Editing a minibinder against a Clostridium phage integrase SAM-like domain

The target was a phage integrase SAM-like domain-containing protein from Clostridium, possibly a single domain of it. Its site was a mostly helical surface where acidic side chains surrounded a small hydrophobic patch.

Target sequence: MCLKDVLEEFILELEMQNYSPRTIKAYRNNNLLMFTFIENEFGVTELEGIQTVYIKDYIKFLQKNKRKVSYINGIIKSFRAFFKYAVNEEYIENNPVL

Starting binder, 89 residues: DLKRLIDIVIRFLQRLKRKRDEARRREGGREAAEEAIRRMRALLQAFLNLLGEGEAPPEIKERIRRVIEAGEFNVDLAIRILREFKAQL

The binder's first two helices faced the patch, formed by target Leu12 and Met16, and the acids around it. All structures and outcomes here were computed, so real binding may differ. Each variant was built on and compared with the parent sequence, meaning the best design up to that point.

Leu43Val shortened a leucine in the binder's second helix that rested on target Leu12 and Met16. The edit likely made the binder much looser than the parent sequence. No reliable complex emerged, perhaps because valine could not reach as far into the patch.

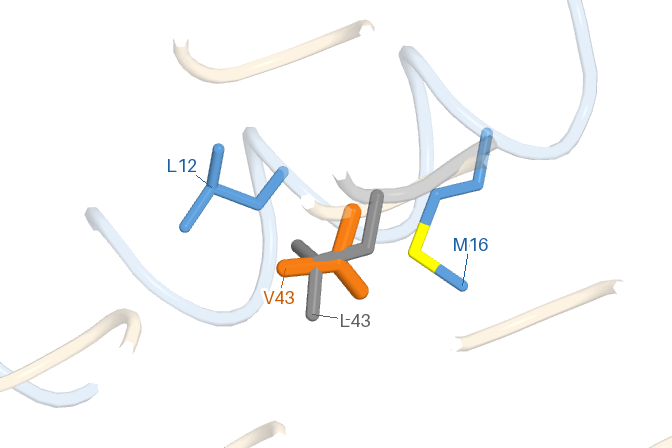
Leu43Val is shown with the old side chain in gray, the new one in orange, and target Leu12 and Met16 in blue. Here and below, any dashes link polar atoms that lie close in one sampled model; the text goes by what most predictions agree on, which may be fewer bonds.

Ala46Val enlarged a second-helix residue lying against target Glu15. It came with Val67Ala in the third helix and Asn74Asp in a loop, both at positions without lasting target contact. In predicted binding, this variant was greatly improved, and it became the parent sequence. Val46 touched target Met16 as well as Glu15. Binder Phe12 gained packing on target Leu12 as binder Leu50 lost it, and binder Arg4 gained a hydrogen bond to the target Lys4 backbone. Fuller coverage of the patch was a plausible cause, though no edit was tested alone.

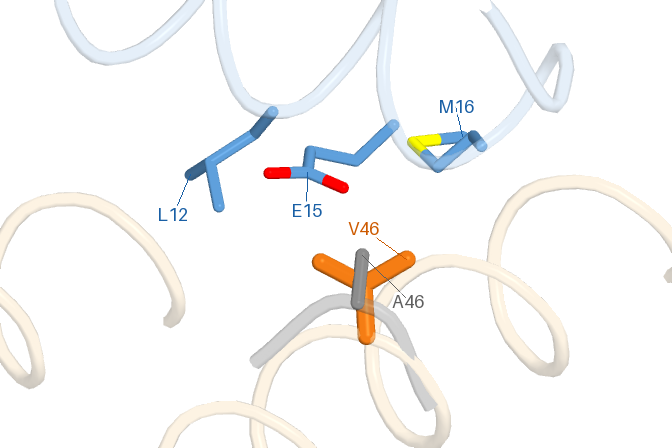
Ala46Val is shown beside target Leu12, Glu15 and Met16.

Arg39Asn replaced a second-helix arginine that formed salt bridges with target Glu13 and Glu89 and leaned on Met16. This variant of the parent sequence was predicted to be a much weaker binder. Asn39 kept only the methionine contact, suggesting that the long, charged side chain mattered.

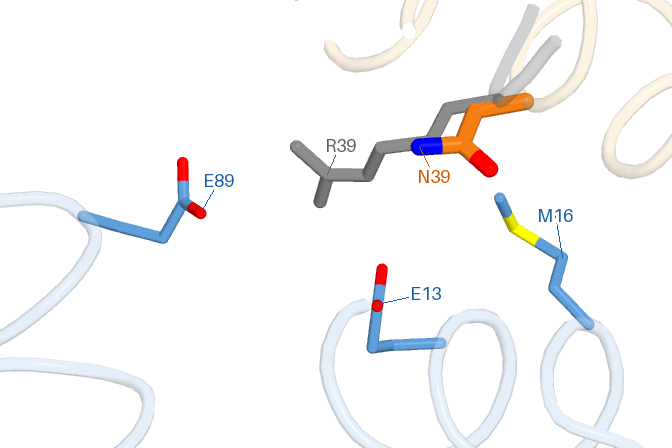
Arg39Asn is shown with target Glu13, Met16 and Glu89.

Arg4Gln changed a first-helix arginine that paired with target Asp5 and hydrogen-bonded to the target Lys4 backbone. In this variant, the binder's modelled hold was far weaker. Gln4 hydrogen-bonded to target Asp5, and binder Phe12 came off target Leu12. A neutral amide seemed a poor substitute for the salt bridge.

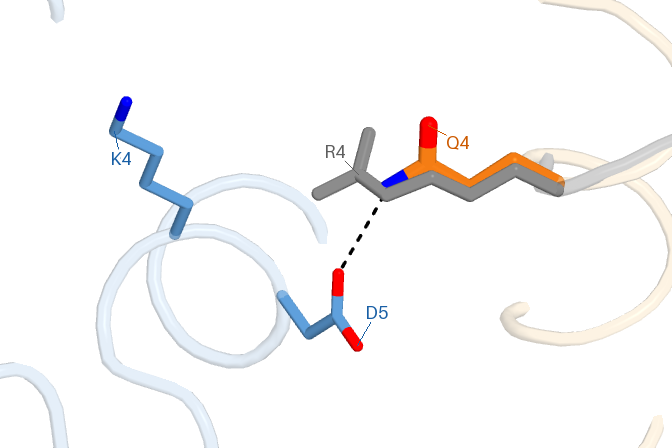
Arg4Gln is shown near target Lys4 and Asp5.

Arg4Gln was then combined with Phe12Gln and Arg15Lys, all in the first helix. Phe12 had covered target Leu12 and Met16, while Arg15 had paired with target Glu9 and Glu89 and hydrogen-bonded to Tyr85 and Tyr91. With these edits in place, predicted binding fell sharply. The binder could not be placed with confidence, possibly because polar and hydrophobic anchors were disturbed together.

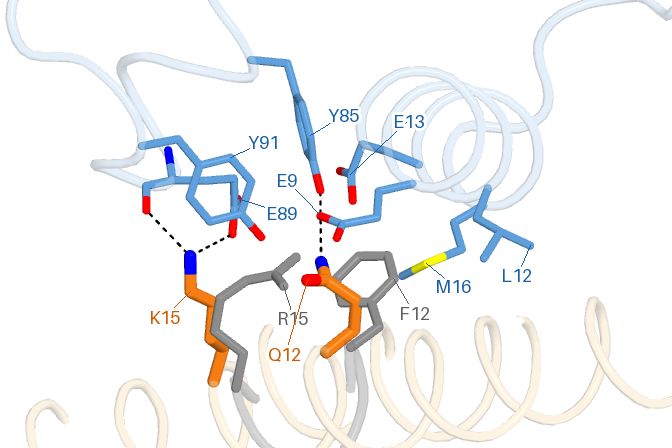
Arg15Lys and Phe12Gln are shown with target residues including Glu9, Leu12, Met16 and Glu89.

Arg4Asn put a shorter amide in place of the arginine that held target Lys4 and Asp5. In silico, the edit was expected to lower affinity. Asn4 hydrogen-bonded to target Asp5 without a salt bridge, again pointing to a need for charge or reach. The contacts did not clearly explain why it cost less than glutamine.

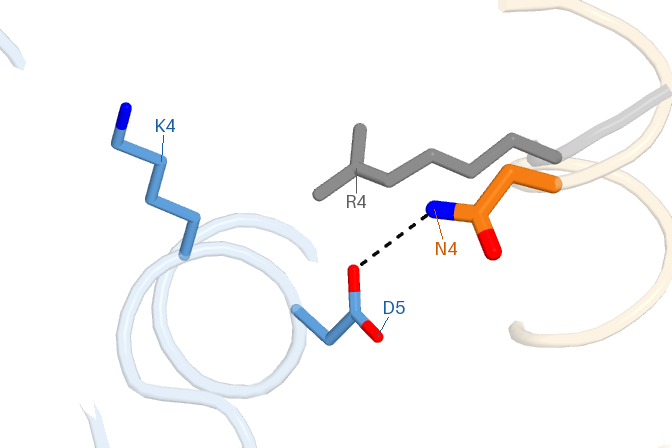
Arg4Asn is shown near target Lys4 and Asp5.

Leu5Gln, Phe12Trp and Lys19Arg altered the first helix, where Leu5 touched target Leu12, Phe12 covered the patch, and Lys19 paired with target Glu89. Together they likely made the binder far looser than the parent sequence. No dependable binding arrangement was found. Added polarity or bulk over the patch may have been responsible.

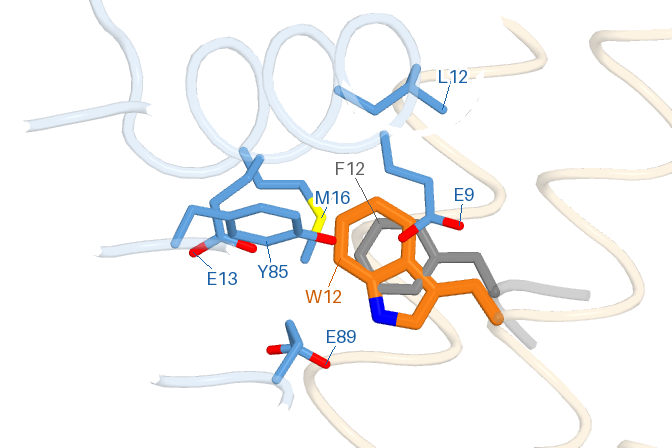
Phe12Trp is shown among target residues including Leu12, Glu13 and Met16.

Arg11Leu replaced a first-helix residue that grazed target Asp5, while Leu43Gly and Val46Ala trimmed side chains that together covered target Leu12, Glu15 and Met16. In computed binding, the variant was severely impaired. Its position on the target was uncertain. The trimming probably removed useful packing, and glycine may also have destabilized the helix.

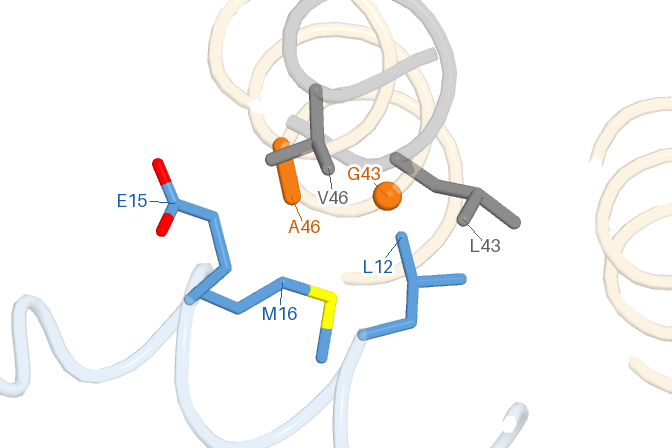
Val46Ala and Leu43Gly are shown with target Leu12, Glu15 and Met16.

Leu5Asn, Ile8Ser and Phe12His made the first helix more polar. Leu5 and Phe12 had met the patch, and Ile8 had lain along target Glu8 and Glu9. Against the parent sequence, this variant was modelled as a far weaker binder. No convincing complex formed, suggesting that even this acidic site needed a nonpolar face opposite it.

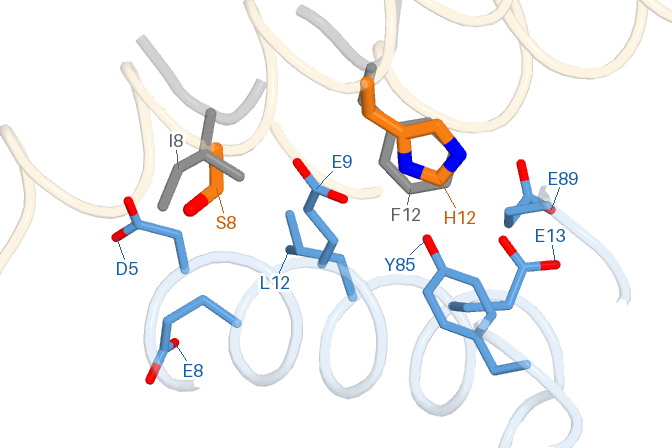
Phe12His and Ile8Ser are shown with target residues including Glu8, Glu9 and Leu12.

Val9Asp placed an acid at a first-helix position that brushed target Leu12, while Leu43Phe and Val46Ile enlarged two residues touching target Met16. In this variant, the binder's predicted hold was much weaker. No contacts could be trusted. Charge repulsion and crowding were both plausible, but could not be separated.

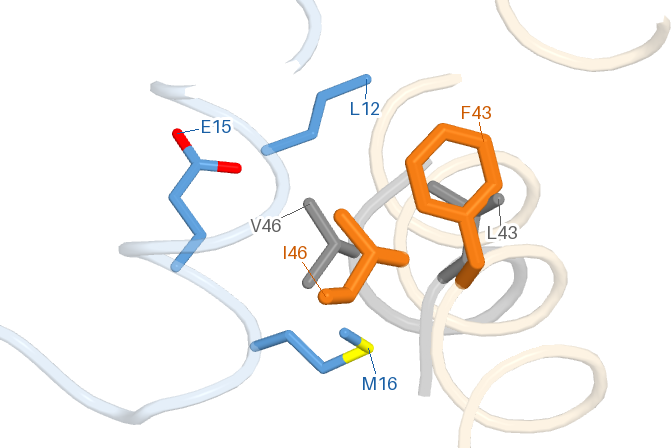
Val46Ile and Leu43Phe are shown beside target Leu12, Glu15 and Met16.

Phe12Met, Arg39Val and Leu43Trp replaced side chains that all touched target Met16, the arginine also pairing with target Glu13 and Glu89. With these in place, computed binding fell steeply. The binder had no well-defined placement. The lost charge, or a poor fit of the new hydrophobic shapes, could have accounted for it.

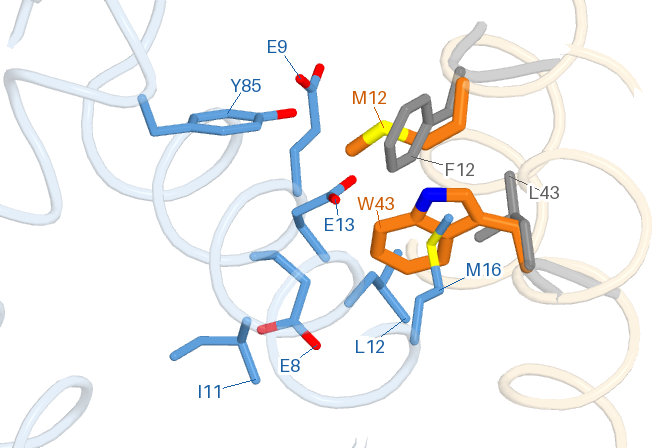
Phe12Met and Leu43Trp are shown near target Leu12, Glu13 and Met16, with the variant laid onto the earlier design's pose.

Arg15Phe removed the arginine that linked target Glu9, Glu89, Tyr85 and Tyr91. In silico, it was expected to lower affinity greatly. Phe15 merely rested against target Glu89, and binder Phe12 lost its contact with target Leu12. The ring apparently could not replace a network of salt bridges and hydrogen bonds.

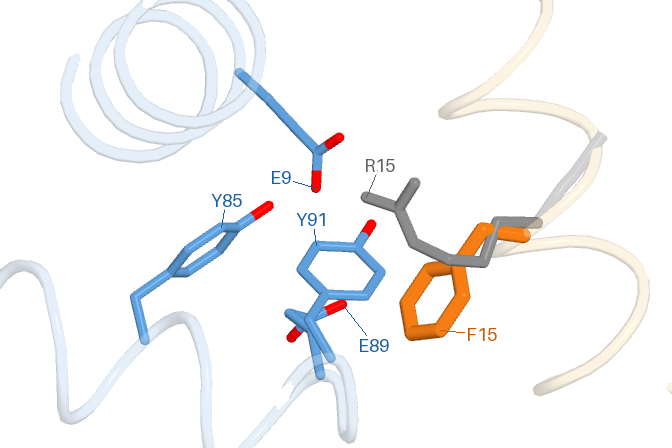
Arg15Phe is shown with target Glu9, Tyr85, Glu89 and Tyr91.

Phe12Tyr added a hydroxyl to the ring over the patch, alongside Asp21Glu and Asn49Arg at first- and second-helix positions with no stable target contact. These edits likely left the binder neither tighter nor looser than the parent sequence, which was retained. Tyr12 traded its packing for a hydrogen bond to target Glu13, Arg49 paired with target Glu15, and binder Arg4 released the target Lys4 backbone. Gains and losses may have cancelled.

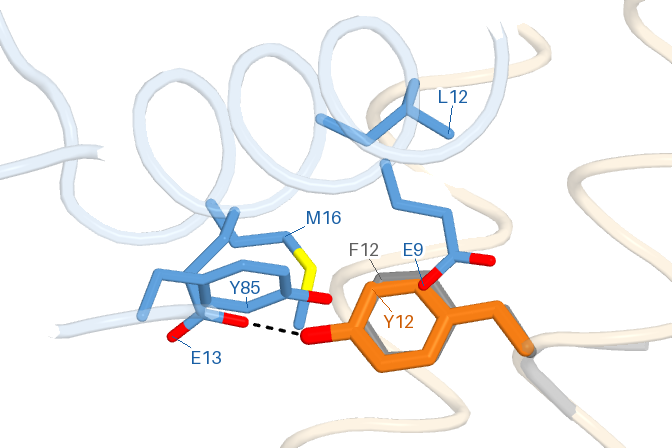
Phe12Tyr is shown with target Glu9, Leu12, Glu13, Met16 and Tyr85.

Arg4Tyr replaced the partner of target Asp5, while Leu5Arg and Phe12Arg charged two positions that touched target Leu12. In predicted binding, this variant was heavily impaired. Tyr4 hydrogen-bonded to target Asp5 and lay on Glu8, and Arg5 found no steady partner. Arg12 paired with target Glu13 and Glu89 and bonded to Tyr85, which binder Arg15 released. The new salt bridges apparently did not repay the contacts given up.

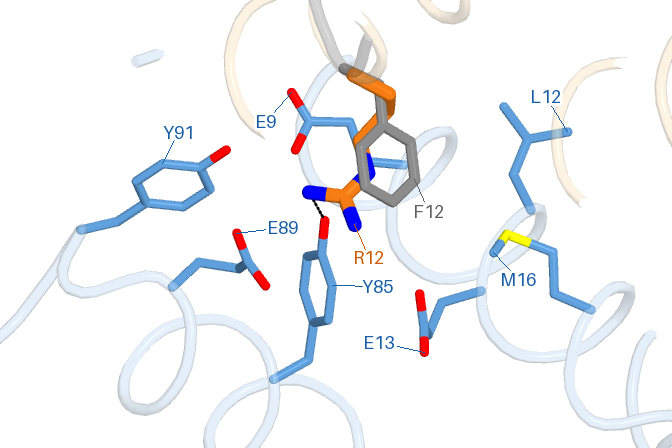
Phe12Arg is shown among target residues including Glu13, Tyr85 and Glu89.

Ile8Tyr put an aromatic ring where isoleucine had lain along target Glu8 and Glu9. As a variant of the parent sequence, it was predicted to be a much weaker binder. Tyr8 hydrogen-bonded to target Asp5 and touched Asp5 and Glu8 but not Glu9, while binder Arg4 lost its backbone bond. The ring was perhaps too large for this position.

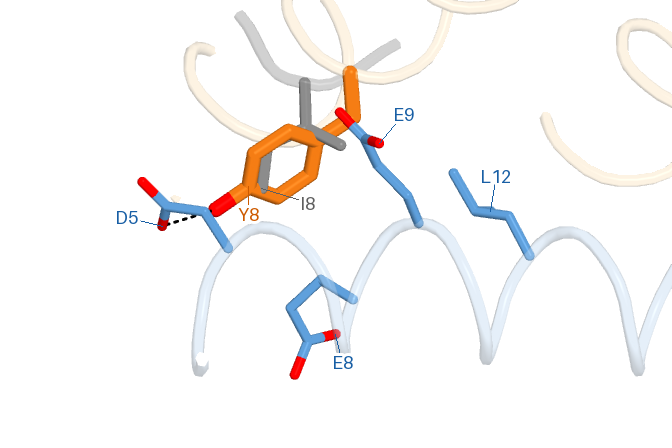
Ile8Tyr is shown with target Asp5, Glu8, Glu9 and Leu12.

Phe12Lys and Val46Ile changed two neighbors of target Met16, and Gly52Pro changed a loop residue with no lasting target contact. In this variant, the binder's computed hold was far weaker. Lys12 paired with target Glu13, bonded to Tyr85 and kept Met16 but not Leu12, while Ile46 retained valine's contacts. Binder Arg15 lost target Tyr85, and binder Ala42 lost target Met16. Like arginine at position 12, lysine may have competed with binder Arg15, though neither was tested alone.

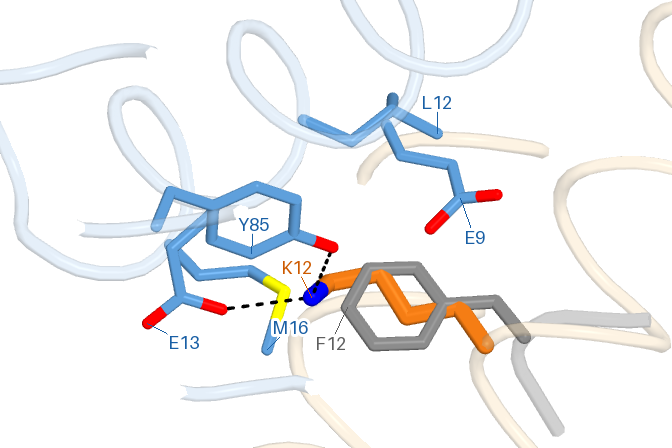
Phe12Lys is shown with target Glu9, Leu12, Glu13, Met16 and Tyr85.

Glu22Arg reversed the charge of a first-helix residue that had no steady partner on the target. With it in place, predicted binding rose, and the variant became the parent sequence. Arg22 formed a salt bridge with Glu90 in a target loop, probably extending the interface without sacrificing existing contacts.

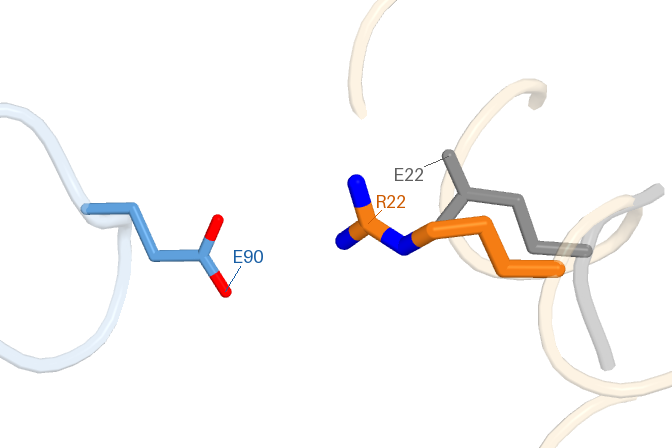
Glu22Arg is shown with target Glu90.

Leu50Arg replaced a second-helix leucine that only skimmed target Leu12 and Glu15. In silico, it was expected to leave affinity about the same, and it was not carried forward. Arg50 paired with target Glu8 and Glu15 and lay on Leu12, but came close to target Arg28, whose like charge may have offset the gain.

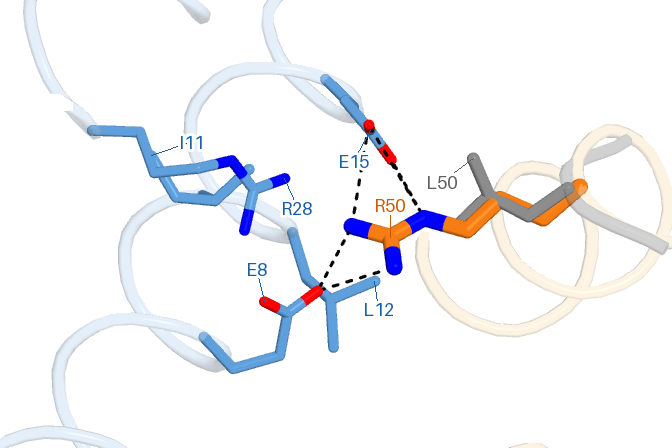
Leu50Arg is shown with target Glu8, Ile11, Leu12, Glu15 and Arg28.

Arg15Leu put an aliphatic side chain in place of the arginine that engaged target Glu9, Glu89, Tyr85 and Tyr91. It likely made the binder much looser than the parent sequence. Leu15 still lay against target Glu89 and Tyr91 but made no polar bonds. As with phenylalanine, packing alone seemed insufficient here.

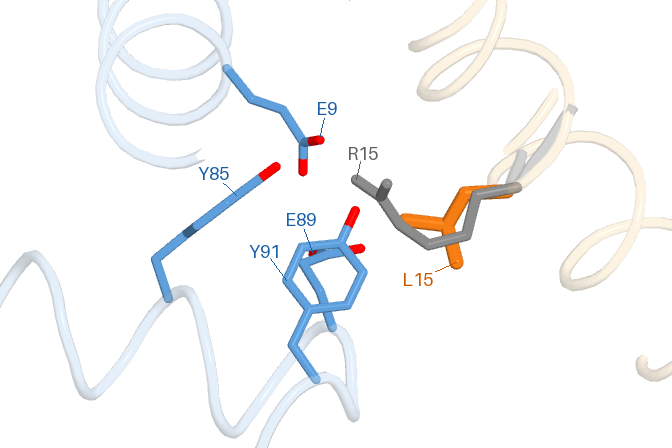
Arg15Leu is shown with target Glu9, Tyr85, Glu89 and Tyr91.

The best design overall carried Glu22Arg, Ala46Val, Val67Ala and Asn74Asp. It had a confidently modelled interface and was predicted to bind far better than the starting binder.

Final sequence: DLKRLIDIVIRFLQRLKRKRDRARRREGGREAAEEAIRRMRALLQVFLNLLGEGEAPPEIKERIRRAIEAGEFDVDLAIRILREFKAQL

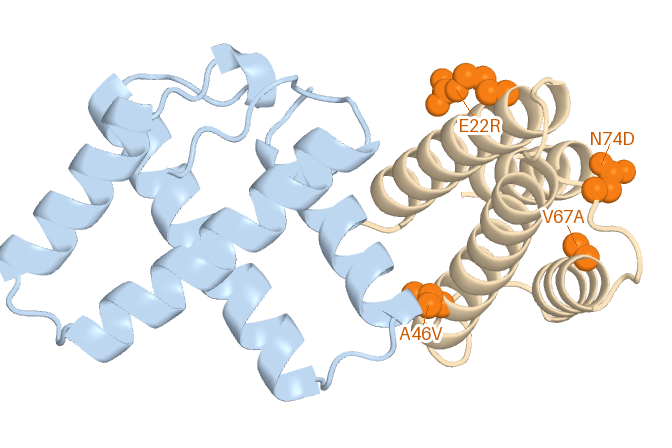
The final complex is shown with the target in pale blue, the binder in pale orange, and side chains that differ from the start as orange spheres.

Overall, the predictions favored a closely fitted hydrophobic center bordered by long, positive side chains. In the center, binder Leu5, Phe12, Ala42, Leu43 and Val46 covered target Leu12 and Met16, with binder Ile8 alongside. Single edits supported leucine over valine at position 43 and isoleucine over tyrosine at position 8, whereas the case for Phe12 and Val46 rested on combined edits.

At the border, the predictions favored binder Arg4 for target Asp5, binder Arg15 for target Glu9, Glu89 and the nearby tyrosines, binder Arg39 for target Glu13 and Glu89, and binder Arg22 for target Glu90. They argued against neutral replacements at binder positions 4, 15 and 39, and against shrinking, greatly enlarging or charging the central side chains. An added salt bridge appeared most useful where it reached a free acid at the edge, displaced no existing contact and stayed clear of the target's own positive charges.